A short loop between two helices offers a binder an awkward mixture: exposed backbone that needs precisely placed hydrogen bonds, a little nonpolar surface, and charges already well served by water. Such a site, on the general stress protein CsbD from Hyphomicrobiaceae, was the target of an antibody Fv. All structures and outcomes here are model predictions, and none was measured.

Target sequence: MTDNAQAQKNTQTNTASPSGMRGEIEQKWGKFSHQEIRALKDNADLVSQVQSKYSLDHEEAKREVDAFANGRQL

Starting Fv: VH: QVQLVQSGAEVKKPGSSVKVSCKASGYTDDVYTMHWVRQAPGQGLEWMGWIYPYFDRTQYNEKFKGRVTITADKSTSTAYMELSSLRSEDTAVYYCARFDQNVFYWGQGTTVTVSS VL: DIQMTQSPSSLSASVGDRVTITCKASQNIDINLAWYQQKPGKAPKSLISSASKLLSGVPSRFSGSGSGTDFTLTISSLQPEDFATYFCQQYYSSTSTFGQGTKVEIK

The predicted pose of the binder on its target:
Amino acid sequence: MTDNAQAQKNTQTNTASPSGMRGEIEQKWGKFSHQEIRALKDNADLVSQVQSKYSLDHEEAKREVDAFANGRQL
Amino acid sequence: QVQLVQSGAEVKKPGSSVKVSCKASGYTDDVYTMHWVRQAPGQGLEWMGWIYPYFDRTQYNEKFKGRVTITADKSTSTAYMELSSLRSEDTAVYYCARFDQNVFYWGQGTTVTVSS
Amino acid sequence: DIQMTQSPSSLSASVGDRVTITCKASQNIDINLAWYQQKPGKAPKSLISSASKLLSGVPSRFSGSGSGTDFTLTISSLQPEDFATYFCQQYYSSTSTFGQGTKVEIK
Repeated sequence: MTDNAQAQKNTQTNTASPSGMRGEIEQKWGKFSHQEIRALKDNADLVSQVQSKYSLDHEEAKREVDAFANGRQL
Repeated sequence: QVQLVQSGAEVKKPGSSVKVSCKASGYTDDVYTMHWVRQAPGQGLEWMGWIYPYFDRTQYNEKFKGRVTITADKSTSTAYMELSSLRSEDTAVYYCARFDQNVFYWGQGTTVTVSS
Repeated sequence: DIQMTQSPSSLSASVGDRVTITCKASQNIDINLAWYQQKPGKAPKSLISSASKLLSGVPSRFSGSGSGTDFTLTISSLQPEDFATYFCQQYYSSTSTFGQGTKVEIK
């Protein structure tokens, strides 16, 4: 079953959900697609996307992201 | 494509309260912030507060010292602004403005006249 | 609160003129700025969001620029229907604020 490890590698980028902080984004903010989550560059990008997708002003969006991140960086 | 229709004009006596409604129609995301803004005759725009029904949060302009209460009814897509202890200087047009994906959509305005 | 200061408070211009209105924020608001047009007896009409994004249905003679603290609304060739009052608004803070307005009058 060595082909199984190769097949996992070949399909992992197409079907795998993000893990860690990106997996938590998926759980908390349903308006993000998996592709959008993978494309997030940093916490500032997350703030901008949350602001737009959730119709928040910048300060409220940053408040939500900072609480979620708890000191972590993307 | 969002349309906001506000309740009709009101004439009030000093010391009373007014409650203005703002009903949203058309297809929209369920997630938005509803703002209330007023404009006294010949004056600029004055922000009063907002409600974010999805997270059940509000923010108010401190100028109104708790005289303003903003609420929403998700089942009817209607927001409300109540201003109490009315004074003659509260005479203004009151607007709702829906903040949706970085764009404000404005209601037609509700004239409130406070006179003896 | 973030103070928004518009300049000028009023101006007189002729049809065909290029008109420039500025808005200055008391602190950095990034691009969290909108521009509105308001005619007497009417609700404000949204022109621009995110400092420079022209809204659908707004004539292309309107443009916005700037980031941080200094913002500009430009009308490249003033038309008769453009005589109105223009406001900026910041939505960076949880306590939104407006500029005091710029009245554009026919010369």

Residues are numbered sequentially along each chain; the binder's are marked VH or VL, and unmarked residues are the target's. Initially, the VH loops lay over Y54, S55 and L56, flanked by salt bridges from VH D29 to K31 and VH R57 to E60, while CDR-L3 followed H58 to E60. Each design was compared with the parent sequence, the best found up to that point.

The verdict on VL Y92->H + VL S94->T was much poorer predicted binding. In CDR-L3, the tyrosine had paired its backbone with H58 and E59, and the serine had hydrogen-bonded to E59 and E60. No reliable complex emerged. Threonine's branch may have crowded this close fit, though either mutation could have been responsible.

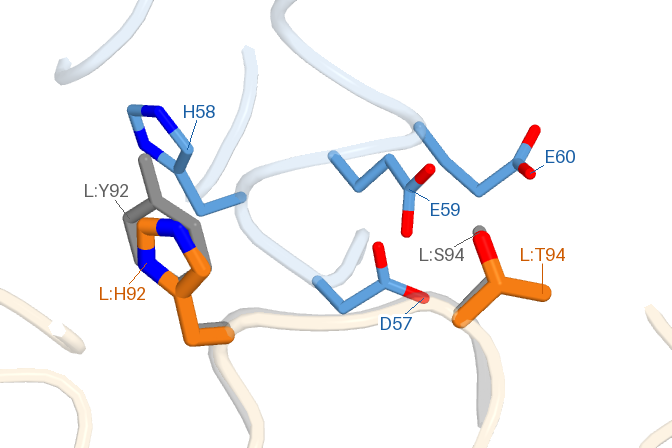
VL Y92->H + VL S94->T overlaid on the parent pose near D57 to E60, with old side chains gray, new ones orange and target residues blue. Throughout, dashed lines are the polar contacts of just the one model drawn; the text counts only contacts that most of the models share.

The VH N102->W + VL N32->Q variant seemed, in the model, to bind far less strongly than its parent. VH N102 in CDR-H3 had only grazed Q51 and S52, while VL N32 in CDR-L1 hydrogen-bonded to Q51. Both replacements were larger, and the uncertain pose might have reflected crowding.

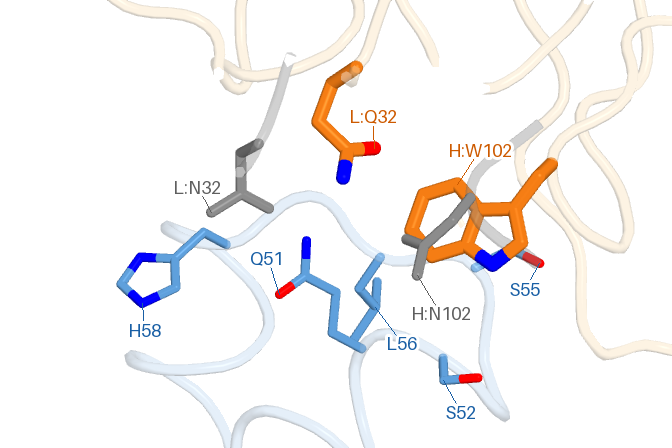
VH N102->W + VL N32->Q near Q51, S52 and S55.

With VH T33->A + VH N102->L, the binder was expected to bind more tightly, and this became the parent sequence. Alanine in CDR-H1 surrendered a hydrogen bond to the S55 backbone, but leucine rested against Q51, S52 and S55 and bonded to S55 through its own backbone. VH F55 gained contact with Y54, L56 and E64, while VL S93 lost its bond to E59. Better packing plausibly outweighed the polar losses.

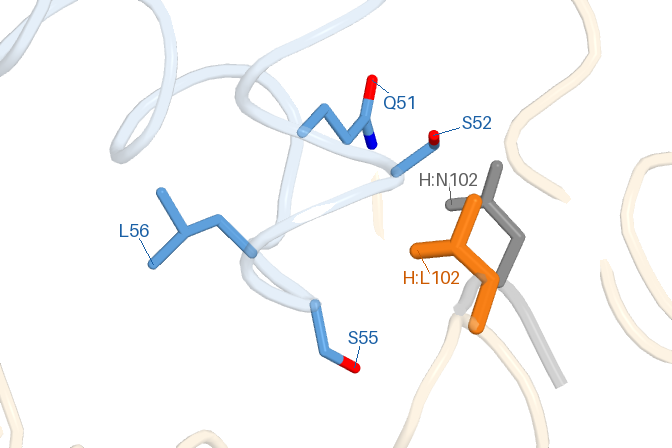
VH N102->L beside Q51, S52, S55 and L56.

Predicted binding with VH F99->M + VL Y92->P worsened sharply, leaving no dependable pose. VH F99 in CDR-H3 had covered S55 and bonded to it through the main chain. Proline lacks an amide hydrogen and restricts backbone geometry, so it may have disrupted the pairing of VL 92 with H58 and E59.

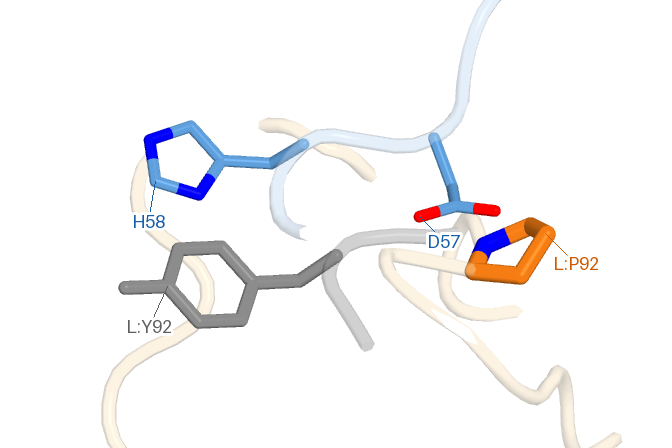
VL Y92->P overlaid on the parent pose near D57 and H58.

With VH Y52->R + VH D100->E in place, the binder was predicted to outperform the parent sequence, and it took over that role. In CDR-H2, arginine gave up tyrosine's hydrogen bonds to D57, kept contact with L56 and formed a salt bridge with E60, despite nearby R63. Its hydrocarbon stem and charged tip seemed suited to these unlike neighbors, although VH E100, which retained a backbone bond to S55, may have contributed. VH Y32 gained packing on Y54 and S55, and VL S93 recovered E59, while the VL S94 bond to E60 and the VH L102 contact with S52 disappeared.

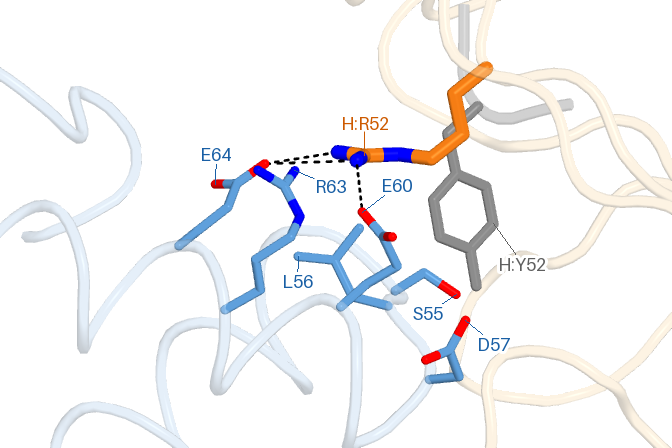
VH Y52->R among L56, D57, E60 and R63.

Set against its parent, VL Y91->F + VL Y92->E came out ahead in predicted binding, and both mutations were carried forward. The backbone pairing with H58 and E59 survived. Phenylalanine added packing against D57, and glutamate, a good acceptor for an imidazole, added a hydrogen bond to H58. Their contributions could not be separated.

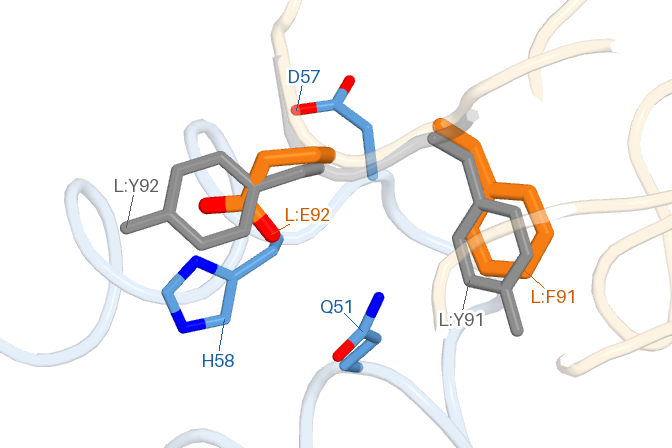
VL Y91->F + VL Y92->E beside Q51, D57 and H58.

For VH F55->W + VL N32->I, the result was much poorer predicted binding, without a credible pose. The larger indole may have fitted badly where phenylalanine had met Y54, L56 and E64, and isoleucine's side chain could not replace the hydrogen bond to Q51.

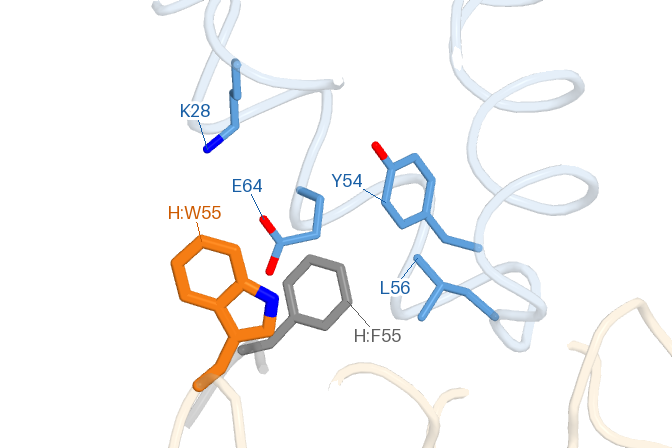
VH F55->W overlaid on the parent pose near K28, Y54, L56 and E64.

The VH F55->N + VH Q101->W variant appeared in the model to bind far more weakly, and its placement was uncertain. Asparagine removed the ring that had covered Y54 and L56, while tryptophan added bulk where VH Q101 had bonded to S55 through its backbone. Either lost packing or crowding could have explained the decline.

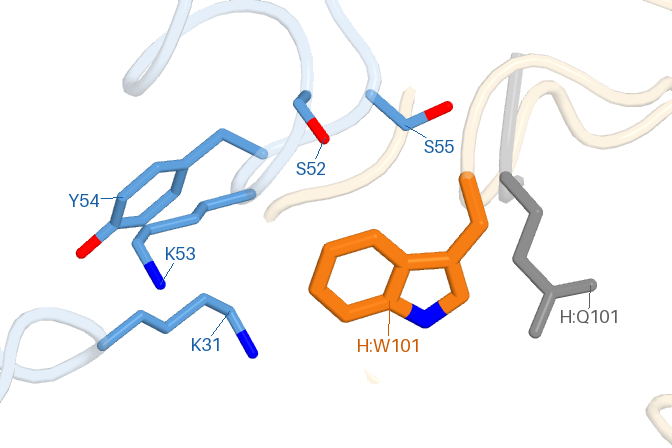
VH Q101->W overlaid on the parent pose near K31 and S52 to S55.

With VL F91->H + VL S94->K, binding was expected to be less tight. Histidine preserved the contacts with D57 and H58, and lysine exchanged serine's side-chain hydrogen bond to E59 for a salt bridge. The contacts did not explain the decline, but a new ion pair need not repay the cost of shedding water.

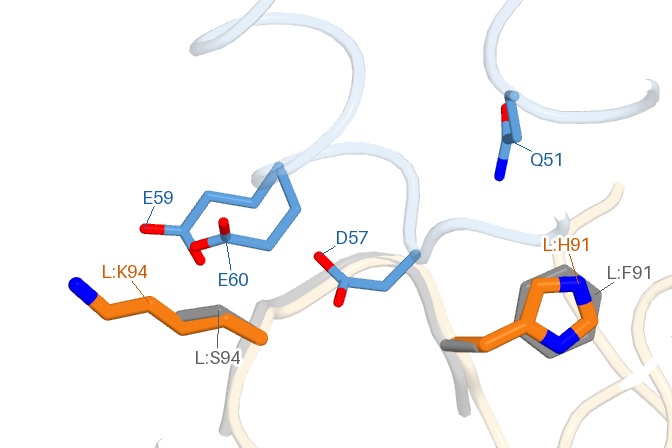
VL F91->H + VL S94->K near Q51, D57, E59 and E60.

Modelled binding with VH R57->D + VH F99->T fell steeply, and no convincing complex formed. Arginine in CDR-H2 had paired with E60 and leaned against R63. Aspartate probably repelled E60, whatever it offered R63, while threonine supplied less surface than phenylalanine to cover S55.

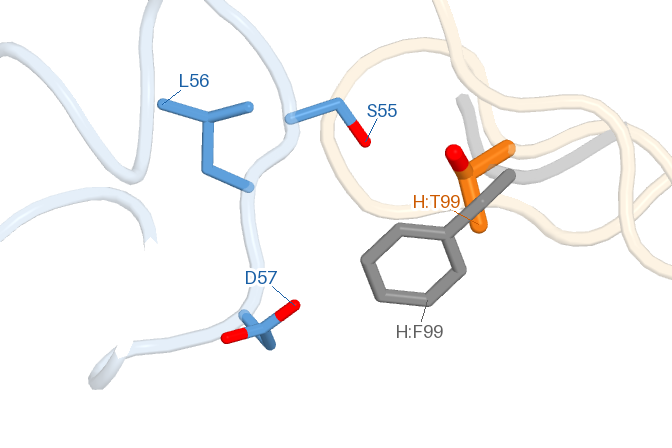
VH F99->T overlaid on the parent pose near S55, L56 and D57.

Carrying VH D29->L + VH R52->G, the binder was predicted to fall far short of the parent sequence. The mutations removed the side chains that formed salt bridges with K31 and E60, and glycine left nothing to lie against L56. These combined losses may explain why no pose was trustworthy.

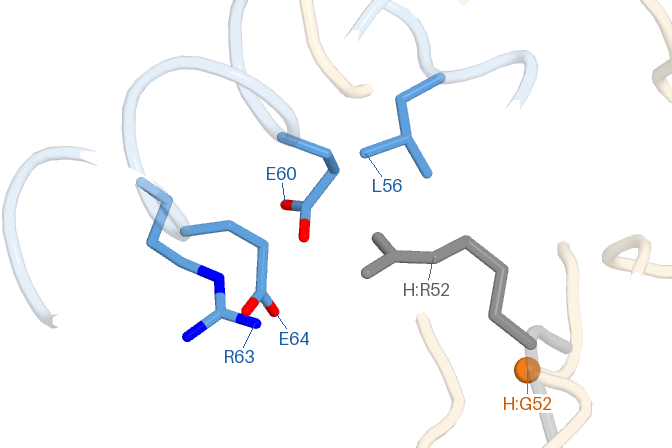
VH R52->G overlaid on the parent pose near L56, E60, R63 and E64.

Relative to the parent sequence, VH Q101->N + VH L102->N stood far lower in predicted binding. VH N101 kept the backbone bond to S55, but VH N102 lost leucine's bond and merely brushed Q51, S55 and L56. Also gone were the contacts of VH V31 with K31 and VL S93 with E59, and the VH F99 bond to S55. Leucine had probably helped seat CDR-H3.

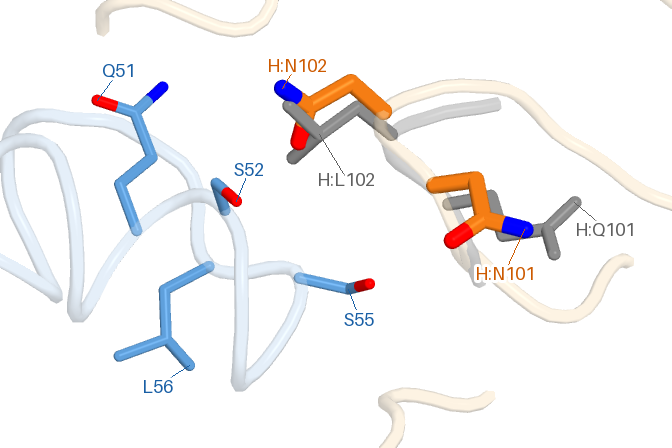
VH Q101->N + VH L102->N beside Q51, S52, S55 and L56.

The outcome for VH R52->K + VL S94->R was much poorer predicted binding. Lysine still touched L56 but paired with D57 instead of E60. VL R94 formed salt bridges with E59 and E60, yet approached the like-charged R63. The position of a positive charge apparently mattered more than the number of ion pairs.

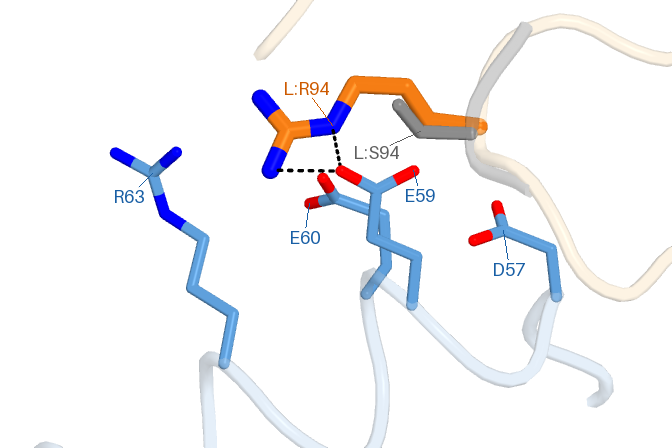
VL S94->R near D57, E59, E60 and R63.

The VH R52->W + VH F55->Y variant was modelled as binding far less strongly, with no secure pose. Tryptophan could not reproduce the salt bridge to E60, and tyrosine added a hydroxyl to the ring that had rested on Y54, L56 and E64. Enlarging both side chains may have crowded L56.

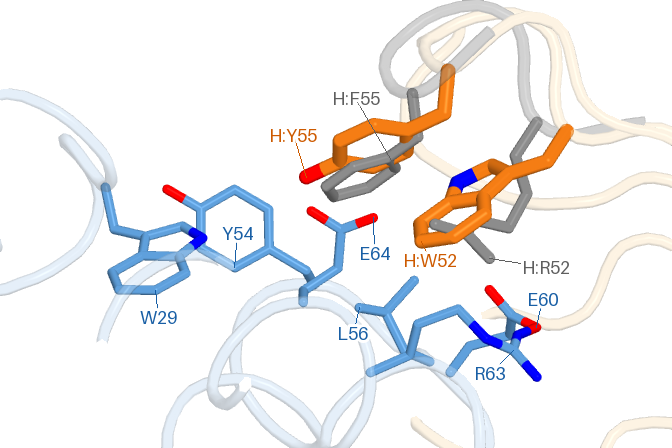
VH R52->W + VH F55->Y near Y54, L56, E60 and E64.

With VL E92->M + VL S94->A, the binder was expected to bind about as tightly, and the parent sequence was retained. Side-chain hydrogen bonds to H58 and E59 vanished, but the packing and backbone bonds remained. This suggested that CDR-L3 gripped chiefly through its main chain.

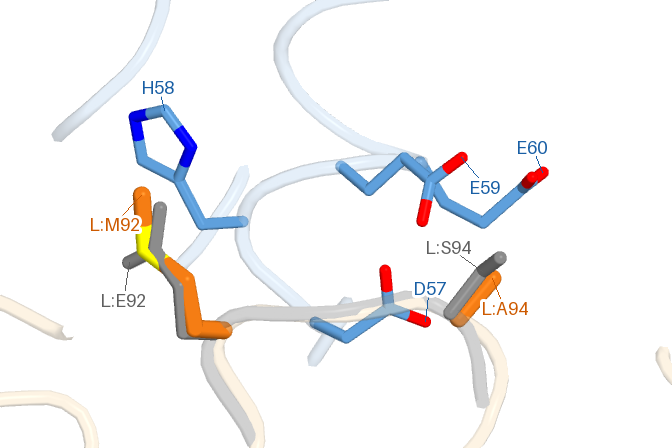
VL E92->M + VL S94->A along D57 to E60.

Predicted binding with VH R52->Y + VL E92->Y, which restored two starting residues, worsened. VH Y52 touched L56 and bonded to the backbone of Y54 and S55, but lacked the E60 salt bridge. VL Y92 lost glutamate's bond to H58, and VL S94 its backbone bond to D57. Since methionine had been tolerated at VL 92, losing arginine seemed the likelier cause.

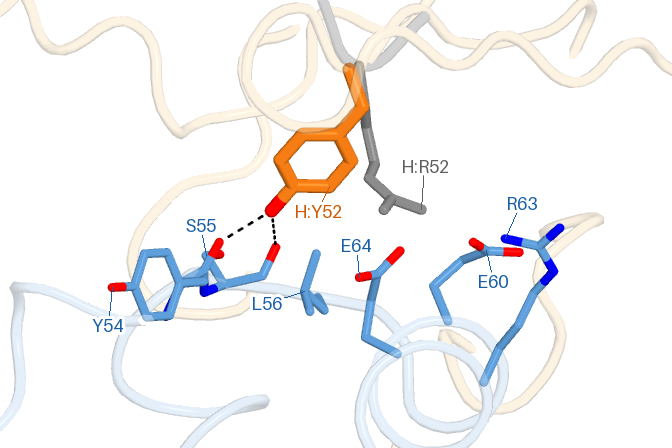
VH R52->Y near Y54, S55, L56 and E60.

The best design combined VH T33->A + VH Y52->R + VH D100->E + VH N102->L + VL Y91->F + VL Y92->E. It was predicted to bind far better than the starting Fv, with a confidently modelled interface.

Final Fv: VH: QVQLVQSGAEVKKPGSSVKVSCKASGYTDDVYAMHWVRQAPGQGLEWMGWIRPYFDRTQYNEKFKGRVTITADKSTSTAYMELSSLRSEDTAVYYCARFEQLVFYWGQGTTVTVSS VL: DIQMTQSPSSLSASVGDRVTITCKASQNIDINLAWYQQKPGKAPKSLISSASKLLSGVPSRFSGSGSGTDFTLTISSLQPEDFATYFCQQFESSTSTFGQGTKVEIK

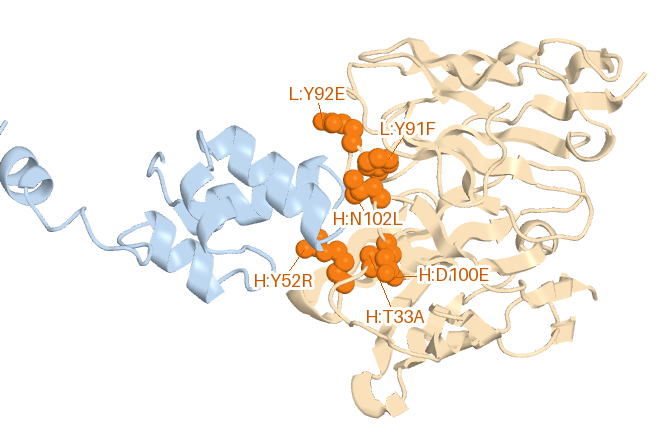
The final complex, with the target pale blue, the binder pale orange and side chains differing from the start as orange spheres.

Because the mutations came in pairs, preferences at single positions remained inferences. The predictions favored backbone hydrogen bonds from CDR-H3 to S55 and from CDR-L3 to D57, H58 and E59, supported by nonpolar packing: leucine at VH 102 and phenylalanine at VH 55, VH 99 and VL 91. They favored arginines at VH 52 and VH 57 facing E60, aspartate at VH 29 facing K31, and asparagine at VL 32 facing Q51. VL 92 accepted glutamate or methionine, and VL 94 suited serine or alanine. Designs fared worse with proline at VL 92, branched or long basic side chains at VL 94, an acid at VH 57, or tryptophan introduced around the target's central loop.